Reading substitutions in a nanobody against a DUF302 protein

The target is a DUF302 domain-containing protein from Gammaproteobacteria.

Target sequence: MKRTKVNLSVTDSAESLTKSLQEKGFKLFCDIDHQANANGVDLEMPASRVLIFGNPVAGTKLMQVDIAMSLDLPLRIAIVDIDGETLIIHQTSEDYCRNYQVEHHPVLKKVEELFATLVSEI

Starting nanobody, numbered sequentially rather than by an antibody scheme: EVQLVESGGGLVQPGRSLTLSCAASGFKVSDNAMGWYRQAPGKQRELVAAIFLEKIKYADSVKGRFTISRDNAKNSIYLQMNSLRPEDTALYYCALADFDWLTTKEEDYDYWGQGTQVTVSS

Computed backbone of the complex, before any changes:
Amino acid sequence: MKRTKVNLSVTDSAESLTKSLQEKGFKLFCDIDHQANANGVDLEMPASRVLIFGNPVAGTKLMQVDIAMSLDLPLRIAIVDIDGETLIIHQTSEDYCRNYQVEHHPVLKKVEELFATLVSEI
Amino acid sequence: EVQLVESGGGLVQPGRSLTLSCAASGFKVSDNAMGWYRQAPGKQRELVAAIFLEKIKYADSVKGRFTISRDNAKNSIYLQMNSLRPEDTALYYCALADFDWLTTKEEDYDYWGQGTQVTVSS
Repeated sequence: MKRTKVNLSVTDSAESLTKSLQEKGFKLFCDIDHQANANGVDLEMPASRVLIFGNPVAGTKLMQVDIAMSLDLPLRIAIVDIDGETLIIHQTSEDYCRNYQVEHHPVLKKVEELFATLVSEI
Repeated sequence: EVQLVESGGGLVQPGRSLTLSCAASGFKVSDNAMGWYRQAPGKQRELVAAIFLEKIKYADSVKGRFTISRDNAKNSIYLQMNSLRPEDTALYYCALADFDWLTTKEEDYDYWGQGTQVTVSS
């Protein structure tokens, strides 16, 4: 997995990513606020959000390569606070190649380029 | 193998309308990001409109006047240009990115047509 430090808060980073995803034509399936969920049961944790997003074209192309990729789709990006720093965490093409029979398919290069673009736009 | 053929350009008076067409081969317009770009004399090429699935983005200068559309059966995209102005005078290019989401970055577009000239003059 790849971790990238960013200069915005977890909340502001998640809002920036949400805007970027919607502008690119992605559907945001879930925005999971782990800290809010923990607070709802009187547990404490650092800020942590997970955005789950996709579109039917990209998802289908990935699953056509290996249907087992259904386990890791739609795509996910995590925004977390570690020791007062905001980090963006996502899988890499190497992670997918390790877990699935996808052999550096061109669509995985596009997914890696997507994540790099999303992070750069925060 | 990939070809984009623009048509429909011409000389028109200000305030009139024109429809540009782009027929694609080698890739499906339904599965890829497509766009119209234009280049006026002495200016950099600029986005006019981009489309991917149901997501559309327009340049601010053409919003409300221009409409991009897609016909999957004819593997074509169109640009309806209403209320034309002299500043719309340009060479109009159809472009295709082998991308599974909407992009407005010119460098992401791998395939380009030869362009069709639109001249708006009295």

All structures and binding changes here are computed predictions, unconfirmed by measurement.

Step 1. In the binder's CDR3, D98 forms a salt bridge with target K110, and W101 rests against target K24, F26, K110 and L114. What do D98K and W101R do?

Result: Predicted affinity falls sharply, and no reliable pose emerges. Positive charges near the target's lysines and the lost aromatic ring could both contribute.

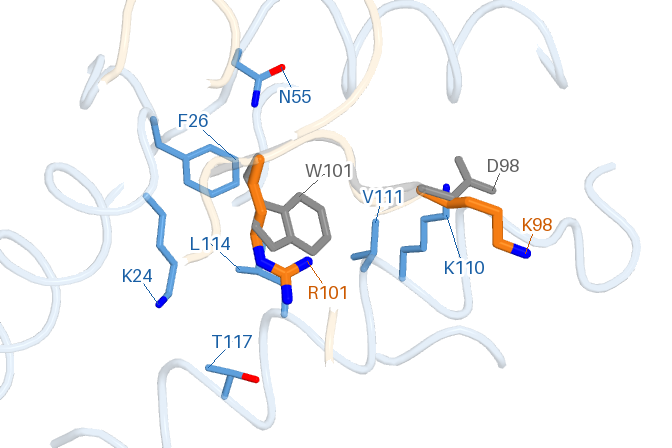
W101R and D98K laid onto the earlier pose near target K24, F26 and K110, with old side chains gray, new ones orange and target residues blue. Here and below, any dashes link polar atoms that lie close in one sampled model; the text follows the consensus of the predictions, so the two can differ.

Step 2. Binder L53, in CDR2, touches target N55, P56 and V57. How does L53Y fare alongside W101L?

Result: The pair is predicted to destabilize the complex greatly, leaving its geometry uncertain. Leucine may be too small to replace tryptophan, though either substitution could be responsible.

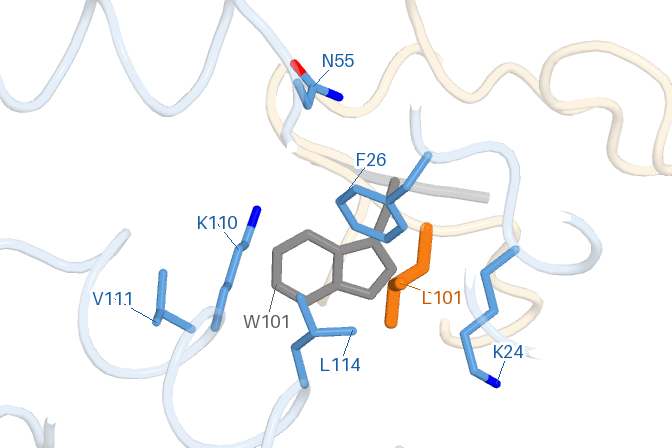
W101L beside target K24, F26, K110 and L114.

Step 3. What if W101S alone puts a small polar side chain against target F26 and L114?

Result: It is predicted to be strongly deleterious. The binder cannot be placed dependably, suggesting that tryptophan's broad ring anchors it.

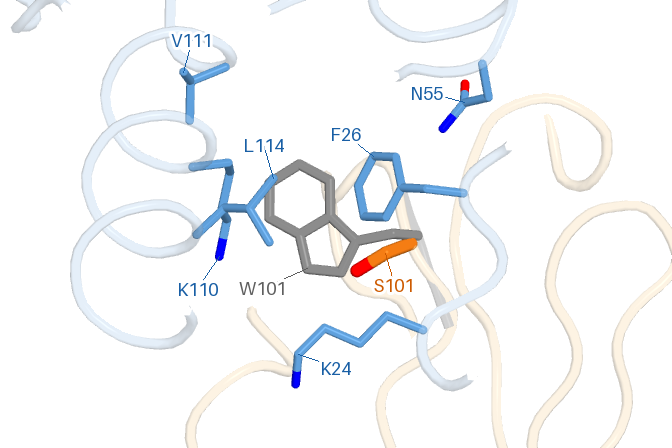
W101S beside target K24, F26, K110 and L114.

Step 4. Binder L102 lies against target K24, their backbones hydrogen-bonded. What follows from L102T with L53Y?

Result: Binding is predicted to weaken greatly, even with W101 intact. Without a trustworthy pose, the cause remains unclear.

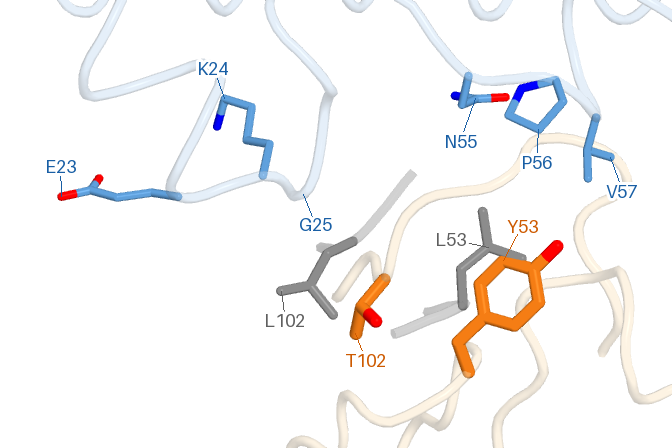
L53Y and L102T near target K24, N55, P56 and V57.

Step 5. Binder D31, in CDR1, only grazes target V57 and K61. Does lengthening it through D31E matter?

Result: The substitution is expected to help and joins the best design so far. Its contacts stay marginal and do not explain the gain, though glutamate may bring its charge nearer target K61.

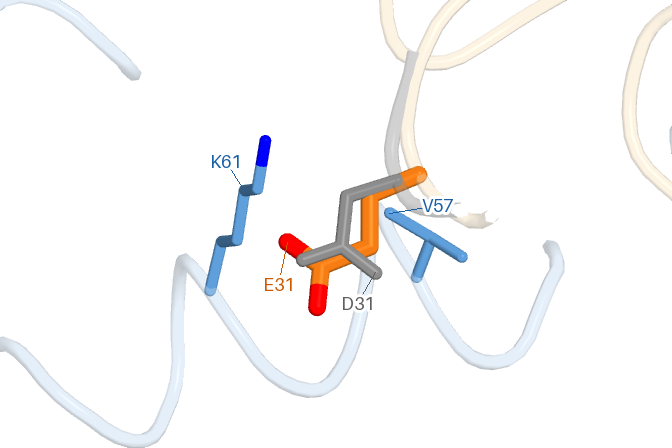
D31E beside target V57 and K61.

Step 6. Binder F52 contacts target N55 and V57, while binder K55 meets target E23 and G25. What happens with F52V and K55N?

Result: Predicted affinity rises, and both substitutions carry forward. V52 makes no lasting contact, but binder N55 hydrogen-bonds to the backbone of target G25, which may compensate. Binder E31 and F99 settle against target V57 and K110 respectively, and binder D98 switches its salt bridge from target K110 to K61.

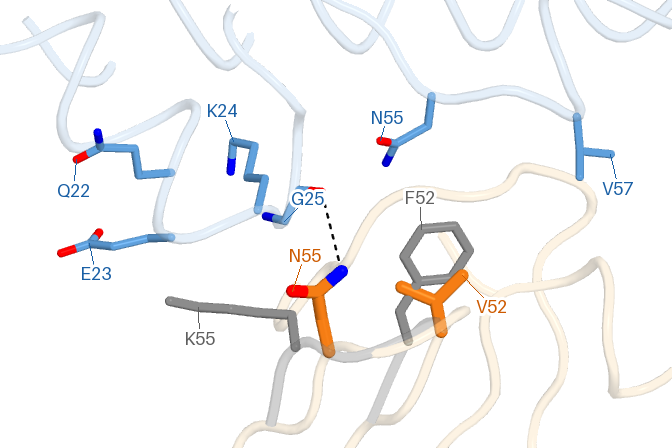
K55N and F52V near target E23, G25, N55 and V57.

Step 7. Binder D100 hydrogen-bonds to the backbone of target V57 and A58, F99 leans on target K110, and binder N55 holds target G25. How do N55K, F99L and D100F fare?

Result: They are expected to hurt badly, and no credible pose is found. Giving up hydrogen bonds at two sites may be the reason.

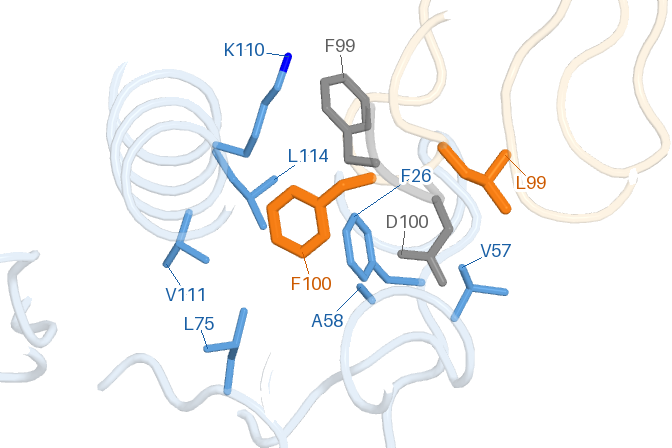
D100F and F99L near target F26, V57, A58 and K110.

Step 8. Binder L53 touches target N55 and P56, D100 meets target V57, and L102 flanks target K24. What about L53S, D100V and L102W?

Result: The trio is predicted to destabilize the complex severely. Its contacts are unresolved, so no single substitution can be blamed.

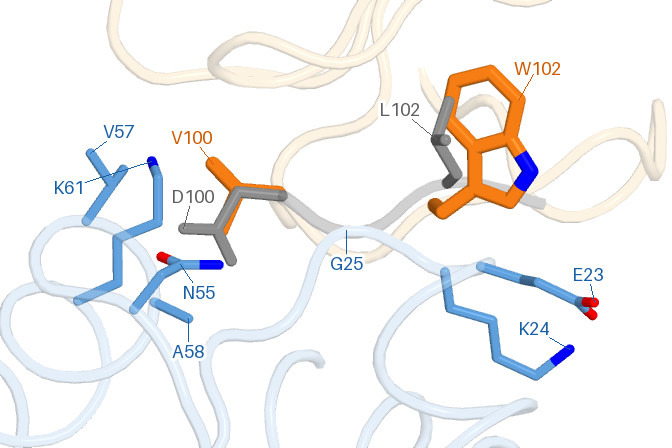
D100V and L102W near target K24, N55, V57 and A58.

Step 9. Binder E31 and D100 both touch target V57, and binder N55 bonds to target G25. What do E31K, N55Q and D100N bring?

Result: Predicted affinity drops steeply, with no convincing placement. Making the binder more positive near target K61 is one possible cause.

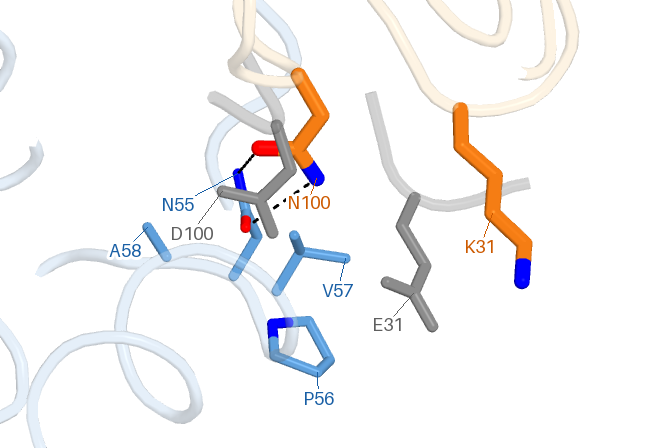
D100N and E31K near target N55, P56, V57 and A58.

Step 10. Binder V52 lacks a steady partner, F99 touches target K110, and D100 bonds to target V57 and A58. What if V52F accompanies F99L and D100F?

Result: The combination is predicted to strengthen binding and becomes the best design so far. F100 nestles among target F26, V57, A58, V107, K110 and V111, keeping a hydrogen bond from its backbone to target N55. F52 regains target N55 and V57, L99 makes only glancing contact, and binder E31 forms a salt bridge with target K61.

Filling this largely nonpolar pocket plausibly outweighs aspartate's lost hydrogen bonds. Yet step 7 also contains F99L and D100F, so any benefit appears to depend on binder positions 52 or 55.

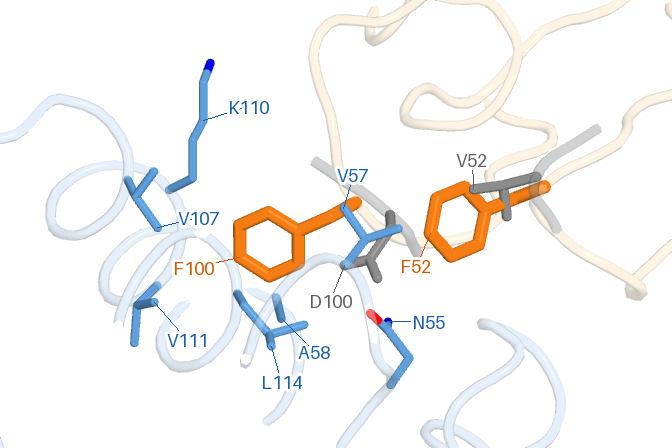
D100F and V52F near target N55, V57, V107 and V111.

Step 11. Binder W101 spans target K24, F26, K110 and L114, and L102 pairs with the backbone of target K24. What is the effect of W101F and L102W?

Result: They are predicted to be highly deleterious. F101 loses target K110, W102 bonds to the backbone of target E23 instead of K24, and binder N55 loses its hydrogen bond. A smaller anchor beside a bulkier neighbour may unsettle both binder loops.

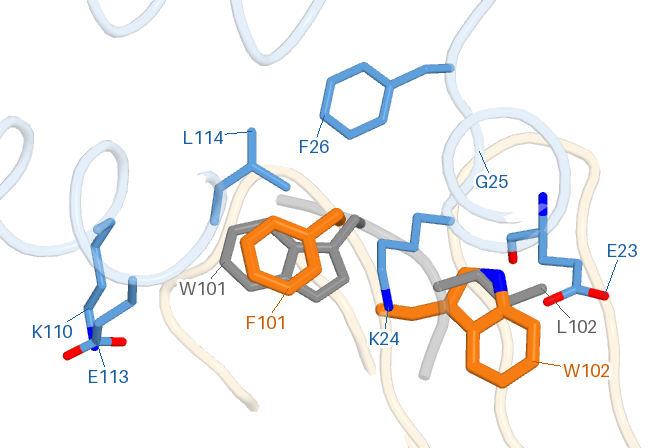
W101F and L102W near target E23, K24, F26 and K110.

Step 12. Binder E31 pairs with target K61, L99 skims target K110 and E113, and F100 fills the pocket. How do E31W, L99H and F100Y compare?

Result: Binding is predicted to weaken greatly. W31 touches target K61 without a salt bridge, H99 stays peripheral, and Y100 loses target F26, V107, K110 and V111. The lost charge pairing and packing may add up.

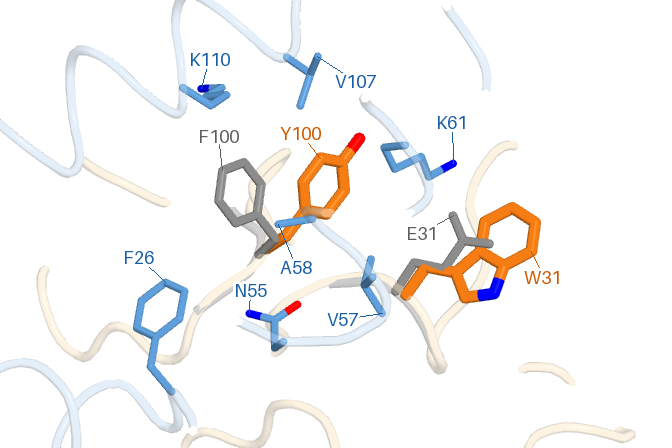
F100Y and E31W near target F26, V57, K61 and V107.

Step 13. Binder L53 again covers target N55, P56 and V57. What happens when L53H joins E31W, which replaces the partner of target K61?

Result: The pair is expected to hurt. W31 contacts target K61 and Q64, but the salt bridge is gone, H53 merely brushes target P56 and V57, and binder N55 loses its hydrogen bond. Tryptophan's contacts apparently cannot cover these losses.

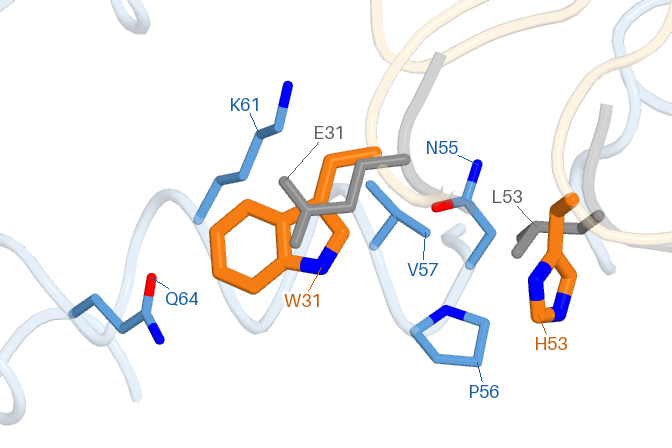
E31W and L53H near target P56, V57, K61 and Q64.

Step 14. What does F100Y do alone, adding a hydroxyl to the ring that touches target F26 and V111?

Result: It is predicted to be about neutral, and F100 stays. Y100 contacts target V57, A58, K61 and V107 but leaves F26, K110 and V111. A salt bridge gained between binder D98 and target K110 may offset this. Tyrosine alone therefore seems not to explain step 12.

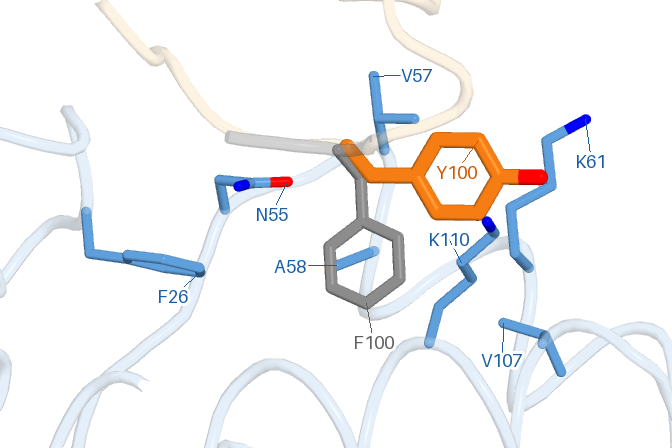
F100Y among target F26, V57, A58, K61 and V107.

Step 15. Binder N55 and L102 hydrogen-bond to target G25 and K24 respectively. Where do N55K and L102F lead?

Result: Predicted affinity is essentially unchanged, and neither is kept. K55 trades the hydrogen bond for contact with target E23, while F102 preserves the backbone pairing. Lysine is tolerated here, hinting that the absence of F52 matters in step 7.

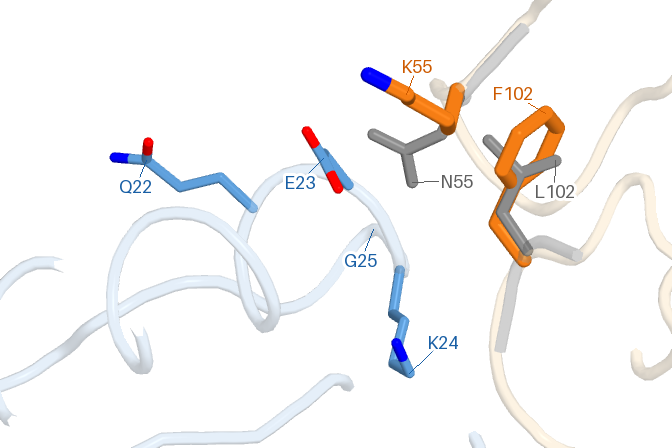
L102F and N55K beside target Q22, E23, K24 and G25.

Step 16. Binder F52 sits against target N55 and V57, and binder N55 bonds to target G25. What comes of F52Y and N55L?

Result: They are predicted to destabilize the complex. Y52 hydrogen-bonds to target N55 but gives up its packing, L55 hardly reaches the target, and binder L53 loses target P56. A looser CDR2 fit is the likely cost.

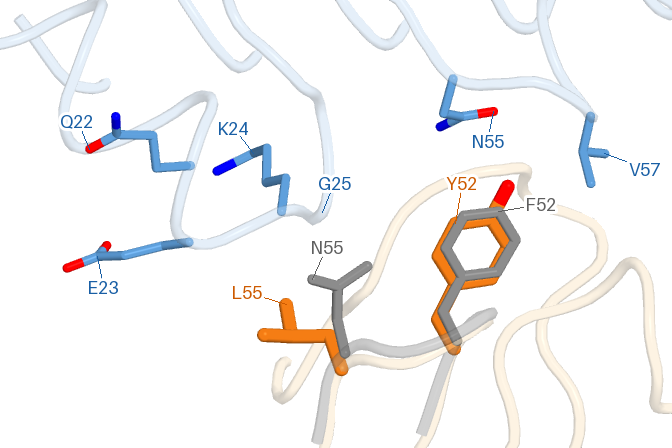
F52Y and N55L near target G25, N55 and V57.

The best design overall comes from step 10 and differs from the start by D31E, K55N, F99L and D100F. It is predicted to bind far more strongly, with moderate confidence in the modelled interface.

Final sequence: EVQLVESGGGLVQPGRSLTLSCAASGFKVSENAMGWYRQAPGKQRELVAAIFLENIKYADSVKGRFTISRDNAKNSIYLQMNSLRPEDTALYYCALADLFWLTTKEEDYDYWGQGTQVTVSS

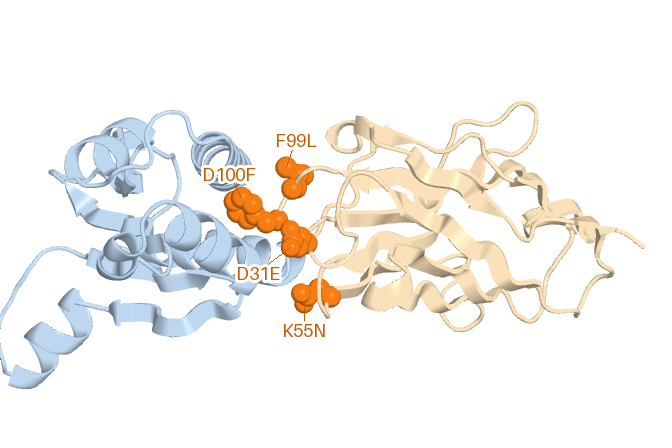
The final complex, with the target pale blue, the binder pale orange and side chains differing from the start as orange spheres.

The predictions favor an aromatic core in the binder's CDR3: tryptophan at 101 against target F26 and L114, and phenylalanine or tyrosine at 100 beside target V57 and A58, apparently supported by binder F52. Leucine, or probably phenylalanine, at 102 maintains the backbone bond to target K24. Around this core they favor leucine at 53 against target P56, glutamate at 31 facing target K61, and asparagine at 55 beside target G25, with lysine tolerated in some settings. They disfavor shrinking W101 and, on the evidence of combined substitutions only, tryptophan at 31 or 102, polar replacements for L53, and added positive charge near the target's lysines.